# Reshaping a minibinder interface against UPF0260 protein D5R81_04100

The starting design is an 82-residue minibinder modelled against UPF0260 protein D5R81_04100 from Gammaproteobacteria. It pairs a short strand with a strand of the target and sets helices on either side. All structures and binding changes here come from computation on predicted interfaces, not from measurement.

Target sequence: MPFWESKSLAEMSTEEWESLCDGCGKCCLNKLIDDDTEKLYYTNSACKLLNLKQCSCKKYKNRLSIIPECTVIKIQDLPELDWLPESCAYKRLYLGQKLPSWHPLITGSKSEMHKKGMSVRGKAVCKTKIDDIENHIVSWPLEFIE

Starting design: SLERQRERLIRFLRRDGTPRARELVRLLRRAERDPRLRRLFERSVEEVHRAKGKSKRFLFAGPSELQADLAERFLAAVKAAQ

Predicted complex (target, then binder):
């Protein structure tokens, strides 16, 4: 049995925990909540450290020294991370769901994730010149294929 | 609303754990009862909205440069007022 089916989240080693991240890049996008309806919106405006071509963090190991506000997902935080996309392995496993069929742990690479449109690759823009963030609201980060 | 944005920023900063983040959380909580701090926070929110062309209808959410920018502006405003 693979570790994500045989272990609880709390039993995972640091390496196992880190490997759950599919590298989709969605957490690096700016997000808005409508104050009236509480509806979550993603934008295509991405963190400056996100490599838009590779869909990876340029300085992952040192990201917190450069972007102290970056998220480190911890088990105890999961109930409060109401902005995680439905495709996120941490959210899915926390809710007792299976990893998506395209997940890199299942397929061996990020290739299927990118092909199915489940990452930000080719869809995000650098935030250097955002003049009206509301014009950058997009729906695709909330779309999900199992 | 200003109060919902304050709550979102506190939630964002609480997970940081650094001394700077803890100081900001304390200041944000005091802004609930301290009109001077509340006005400083309100102005910081307005500055981020103005810089981004964003209507006040939206709250900033999640780990983002918008929340980091808001935190930096608020802290700077508090330090300048001391």
């Amino acid at each position: 049995m693979p570790f994500w089916e045989s272990k609880s989240l709390a039993e995972m080693s640091t390496e196992e925990w880190e490997s759950l991240c599919d590298g989709c890049g969605k957490c690096c996008l700016n997000k808005l909540i409508d104050d009236d309806t509480e509806k979550l919106y993603y934008t295509n405006s991405a963190c400056k450290l996100l490599n838009l071509k590779q869909c990876s963090c340029k300085k992952y190991k040192n990201r917190l020294s450069i972007i102290p506000e970056c998220t480190v997902i911890k088990i105890q935080d999961l109930p409060e991370l109401d902005w995680l996309p439905e495709s996120c392995a941490y959210k899915r496993l926390y809710l007792g769901q299976k990893l998506p069929s395209w997940h890199p742990l299942i397929t061996g690479s990020k290739s299927e994730m990118h092909k199915k449109g489940m990452s930000v690759r080719g869809k995000a823009v650098c935030k250097t010149k955002i003049d009206d963030i509301e014009n950058h609201i997009v729906s695709w980060p909330l779309e999900f294929i199992e | 609303s200003l109060e919902r944005q304050r709550e979102r920023l506190i939630r964002f900063l609480r997970r940081d754990g650094t001394p700077r983040a803890r100081e900001l959380v304390r200041l944000l909580r005091r802004a609930e009862r301290d009109p001077r701090l509340r006005r400083l926070f309100e102005r910081s929110v307005e500055e981020v909205h103005r810089a981004k062309g964003k209507s006040k209808r939206f709250l900033f959410a999640g780990p983002s440069e918008l929340q980091a920018d808001l935190a930096e502006r608020f802290l700077a405003a508090v330090k300048a007022a001391q």

Binder Leu59 and Ala61 form backbone hydrogen bonds with target Ile33 and Lys31, while binder Phe58 lies across a partly hydrophobic patch. Arginines on the binder's first helix face acidic target side chains. Every replacement below is in the binder.

## The first helix

The first variant combines R8N and F12N. Arg8 rests on target Ile33 and forms a salt bridge with Asp82, while Phe12 lies against target Glu69. Under these replacements, predicted affinity moves downward. The variant has no reliable pose, but small, polar asparagines probably cover this surface poorly; neither can be blamed individually.

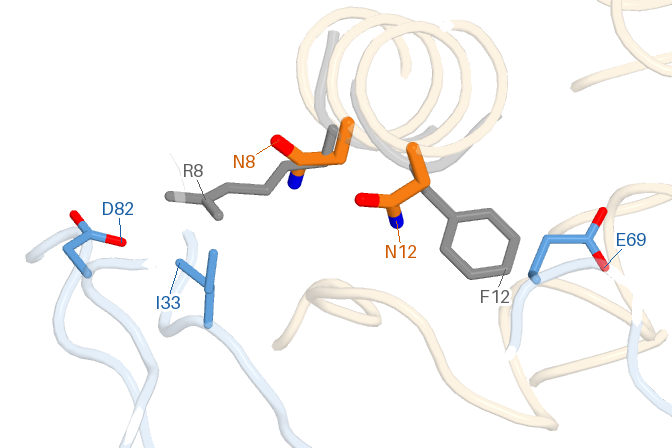
R8N and F12N near target Ile33, Glu69 and Asp82, with old side chains gray, new ones orange and target residues blue. Each close-up shows one of several predicted models, with close polar atoms joined by dashes; the discussion ignores those that don't recur across predictions.

D16I replaces an aspartate that only grazes target Pro68. For this binder, modelled association is strongly disfavored relative to the starting design. Its placement is uncertain, and so slight an original contact does not explain the loss.

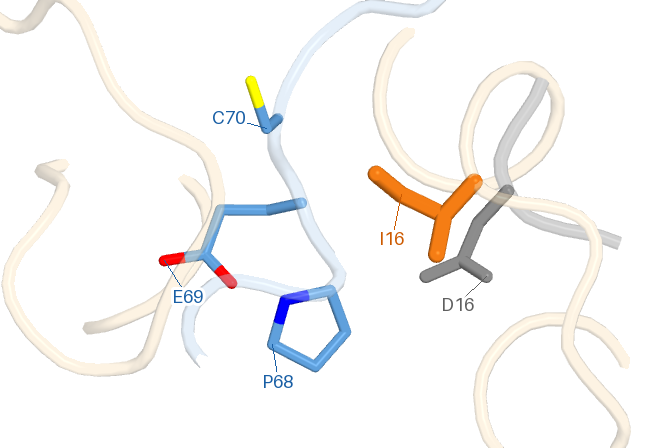
D16I, laid onto the earlier pose, near target Pro68, Glu69 and Cys70.

## The paired strand and its surroundings

L59Y changes the leucine whose side chain lies against target Ile33 and Asp35. If we introduce it, what we see is looser predicted binding. No dependable pose emerges, though the ring may be too bulky beside the paired backbones.

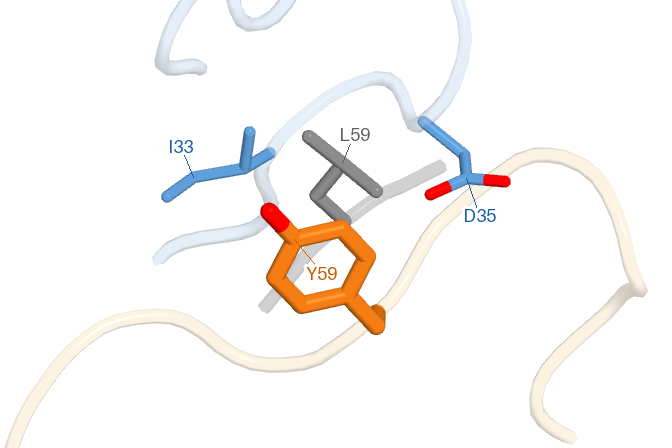
L59Y beside target Ile33 and Asp35.

L59H puts histidine in place of the same leucine. Computed affinity moves sharply downward, again without a trustworthy pose. Together, these two variants suggest that the site prefers an aliphatic side chain to a ring with polar atoms.

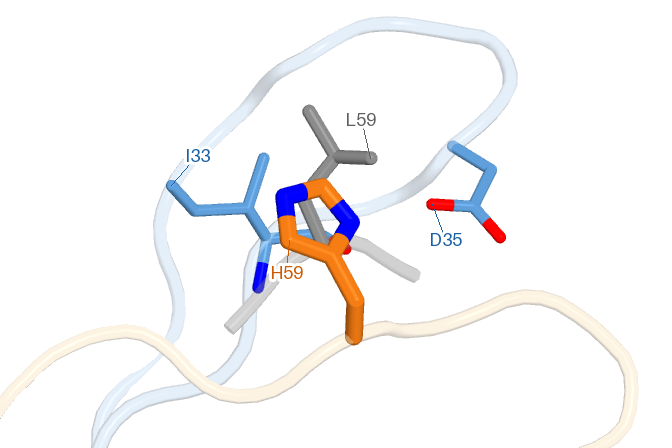
L59H beside target Ile33 and Asp35.

The next variant pairs L59Y with F58W, enlarging the phenylalanine that touches target Leu32, Asp34, Tyr41, Glu134 and Ile137. Predicted association is strongly disfavored relative to the starting design, and the binder cannot be placed with confidence. The loss exceeds that of L59Y alone, so tryptophan may overfill the patch.

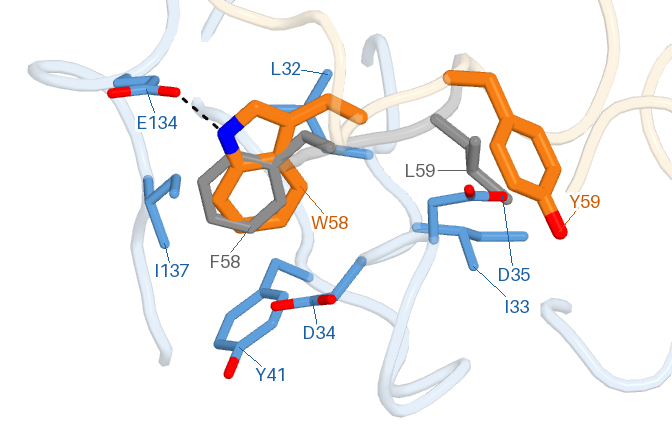
F58W and L59Y among target Leu32, Ile33, Asp35, Tyr41 and Ile137.

R8K and G62Y change the arginine facing target Ile33 and Asp82 and a loop glycine that brushes target Trp83. If we introduce both, we see much looser predicted binding, with no settled pose. The loop may need glycine's small size or flexibility, although the two effects cannot be separated.

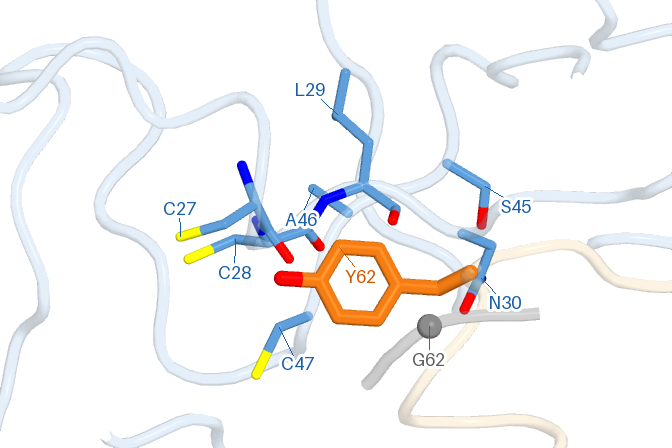
G62Y, laid onto the earlier pose, near target Cys28, Leu29, Asn30 and Ser45.

F60W enlarges a strand residue that rests on target Leu32. Under this replacement, modelled affinity hardly moves. Tryptophan additionally reaches target Asn30 and Ile133, but losses elsewhere, including the backbone bond from binder Lys52 to target Ile133, may cancel the benefit. The starting design remains the best so far.

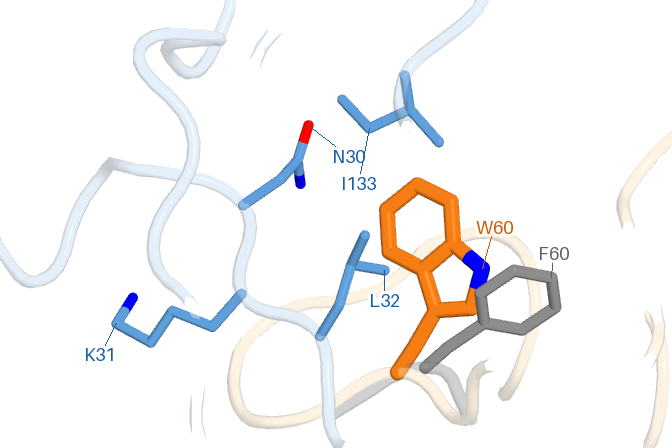
F60W near target Asn30, Lys31, Leu32 and Ile133.

## The flanking helices and the strand between them

D16I now accompanies K52Y. Asp16 skims target Pro68, while Lys52, on the third helix, bonds to target Ile133 through the backbone and sits near the like charge of target Lys127. For the binder carrying both, predicted association is favored over the starting design, and both are carried forward.

Ile16 contacts target Ile66 and Pro68. Tyr52 keeps the backbone bond and lies against target Lys127 and Ile133. Since D16I alone fares badly, the tyrosine appears to drive the gain, plausibly by exchanging charge repulsion for packing.

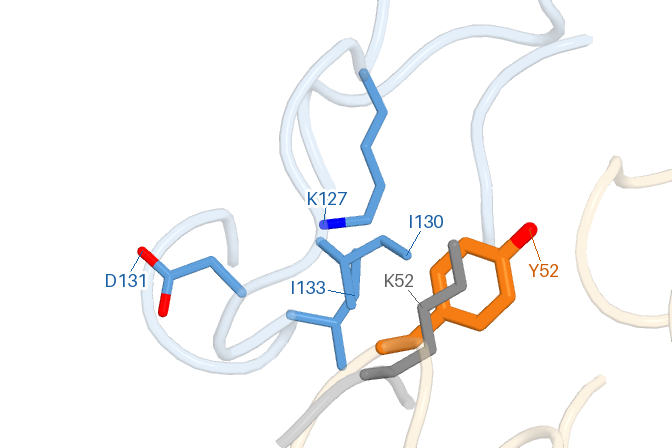
K52Y near target Lys127, Ile130, Asp131 and Ile133.

F58I removes the ring that now touches target Leu32, Asp34, Tyr41 and Glu134. If we introduce it, predicted binding is much looser than in the best design so far. There is no reliable pose, but a short, branched side chain probably cannot span this broad patch.

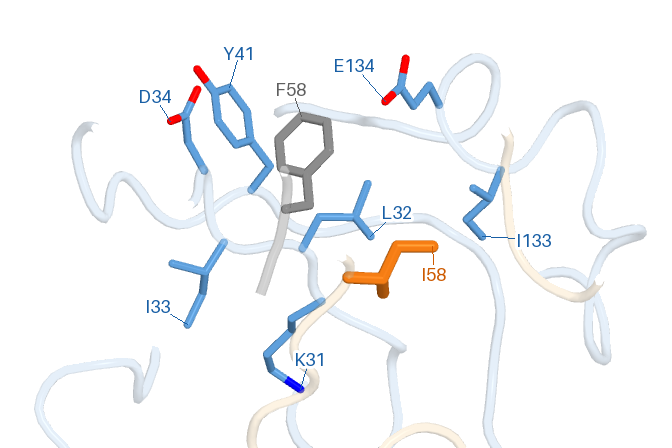
F58I among target Leu32, Asp34, Tyr41 and Glu134.

S1N and E72G alter the terminal serine, whose backbone bonds to target Asp35, and a fourth-helix glutamate resting on target Leu64. Under this pair, computed affinity moves downward. Asn1 preserves the bond, whereas Gly72 makes no lasting contact. Lost packing and glycine's tendency to loosen helices are plausible causes, though neither replacement is tested alone.

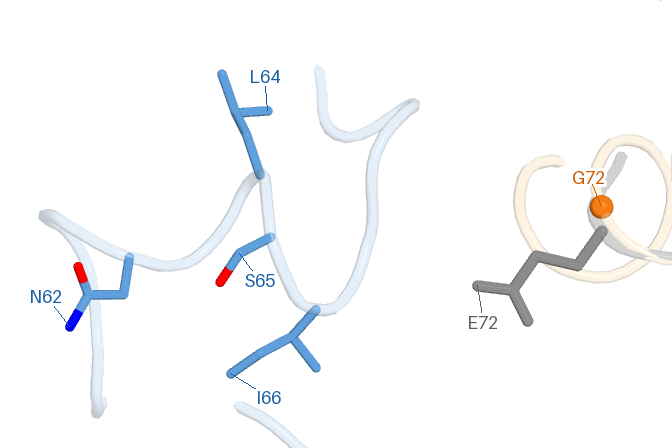
E72G near target Asn62, Leu64, Ser65 and Ile66.

R8L replaces the arginine that touches target Ile33 and pairs with Asp82. For this binder, modelled association is favored over the best design so far, and the replacement is kept. Leucine gives up the salt bridge but still covers target Ile33, and binder Phe58 regains contact with target Ile137. Nonpolar packing therefore seems more useful than charge at position 8.

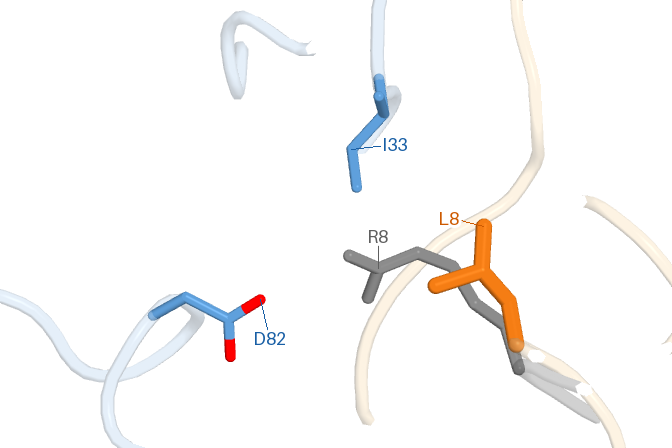
R8L beside target Ile33 and Asp82.

L8F and F60V enlarge the leucine on target Ile33 and shrink a phenylalanine now in light contact with target Lys31 and Leu32. If we introduce them, we see much looser predicted binding. Phe8 still meets target Ile33, Val60 only brushes target Lys31, and binder Glu65 loses its backbone bond to target Asn30. These modest changes do not readily explain so large a drop or show which replacement causes it.

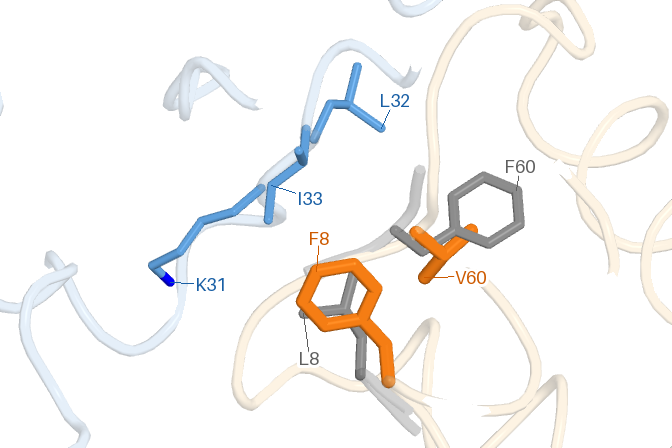
L8F and F60V near target Lys31, Leu32 and Ile33.

## The loops and helix ends beside the strand

K54L and E65K come together. Lys54 lies in a loop and scarcely reaches target Asp132; Glu65 touches target Cys47 and bonds through its backbone to Asn30. Under the pair, predicted affinity moves upward, and both are retained.

The pose shifts, with Leu54 settling against target Leu32, Ile133 and Glu134 and binder Tyr52 reaching target Ile130. Lys65 keeps the backbone bond. Added hydrophobic burial is a reasonable explanation, but the credit belongs to the pair.

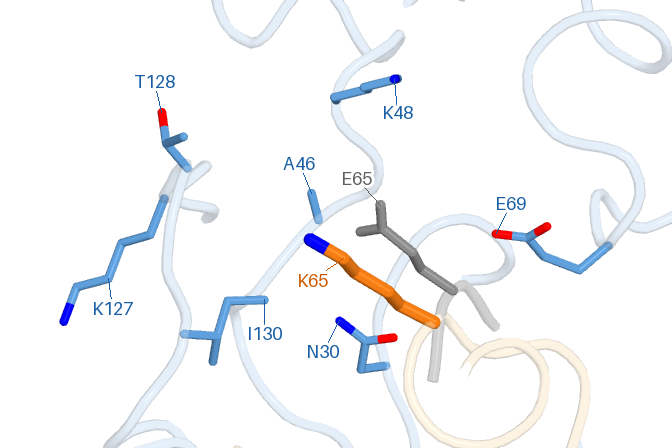
E65K near target Asn30, Lys48, Glu69 and Lys127.

L66Y replaces a fourth-helix leucine lying against target Asn30 and Ile133. For this binder, computed association is disfavored relative to the best design so far. Tyrosine keeps both contacts and adds hydrogen bonds to target Asn30 and Ser45. However, binder Tyr52 leaves target Ile130, and binder Arg15 loses its salt bridge to target Glu80. Accommodating the ring may cost more than its bonds repay.

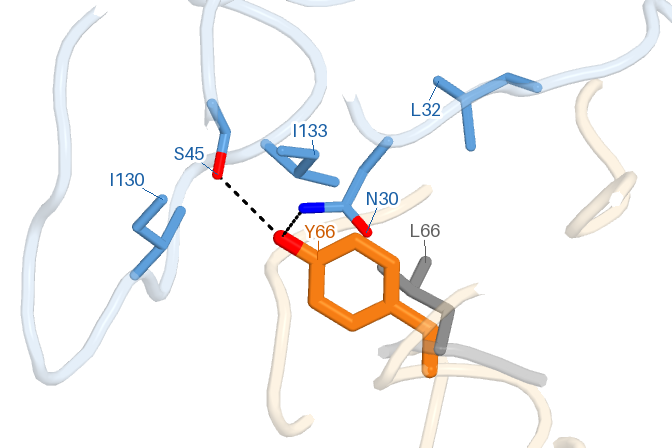
L66Y near target Asn30, Leu32, Ser45, Ile130 and Ile133.

L59E and P63E alter the leucine beside target Asp35 and a loop proline that rests on target Thr71 and Trp83, with a backbone bond to Lys31. If we introduce both, we see much looser modelled binding. Glu59 preserves the strand pairing but brings negative charge close to target Asp35. Glu63 keeps the packing but loses the bond. Repulsion and a less rigid loop may both contribute.

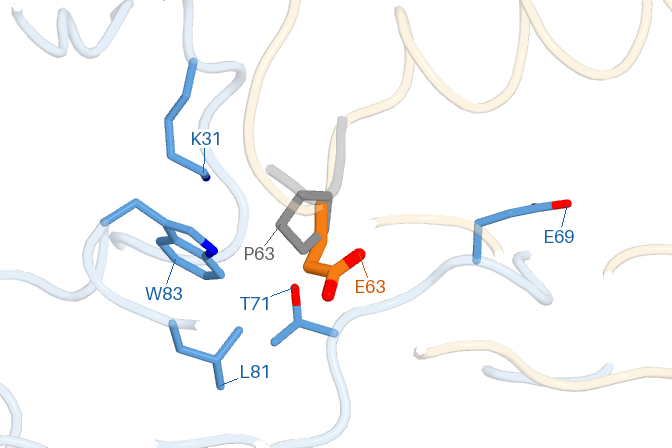
P63E near target Lys31, Glu69, Thr71, Leu81 and Trp83.

A51I enlarges a third-helix alanine at the fringe of target Ile130 and Asp131. Predicted affinity is essentially unmoved, and the replacement is not kept. Isoleucine makes the same marginal contacts, so its extra bulk probably buries little.

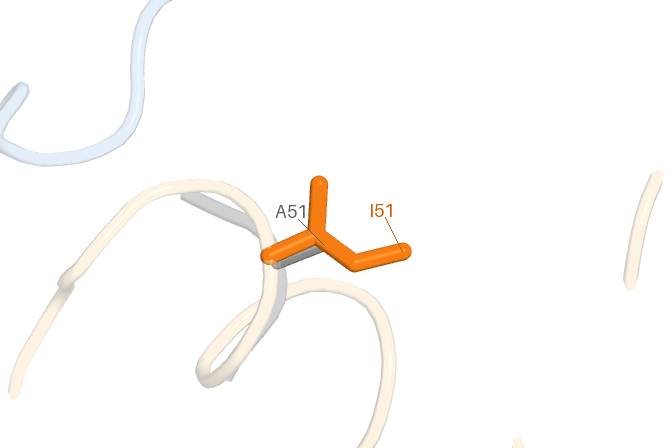
A51I, with no target residue close enough to be drawn.

## What the target asks of a binder

The best design overall carries R8L, D16I, K52Y, K54L and E65K. Its interface is modelled with confidence, and it is predicted to bind far better than the starting design.

Final design: SLERQRELLIRFLRRIGTPRARELVRLLRRAERDPRLRRLFERSVEEVHRAYGLSKRFLFAGPSKLQADLAERFLAAVKAAQ

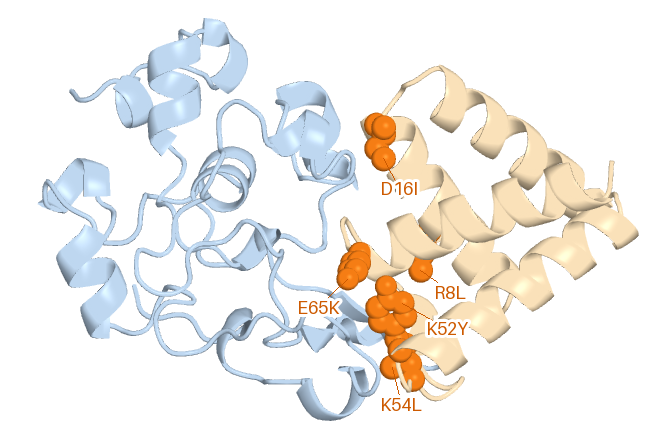
The whole final complex, with the target pale blue, the binder pale orange and side chains that differ from the start as orange spheres.

The predictions favor a binder that pairs its backbone with target Lys31 and Ile33 and presents closely fitted side chains: phenylalanine at binder position 58, leucine at 59 and probably an aromatic ring at 60. They also favor covering the hydrophobic surface on both sides, with binder Leu8 on target Ile33 and binder Tyr52, Leu54 and Leu66 around target Ile133. The evidence for Tyr52 and Leu54 comes from paired replacements. Binder arginines 4, 11, 14 and 15 complement the acidic target residues Glu38, Glu80 and Asp82, although no variant tests them.

The predictions discourage isoleucine at binder position 58, polar rings at 59, tyrosine at 66, and Ile16 without Tyr52. Less directly, they argue against tryptophan at 58, negative charge beside target Asp35, glycine at 72, and disturbing the binder's Gly62–Pro63 loop. Extra contacts alone do not ensure a predicted gain, because a larger side chain can cost the interface contacts elsewhere.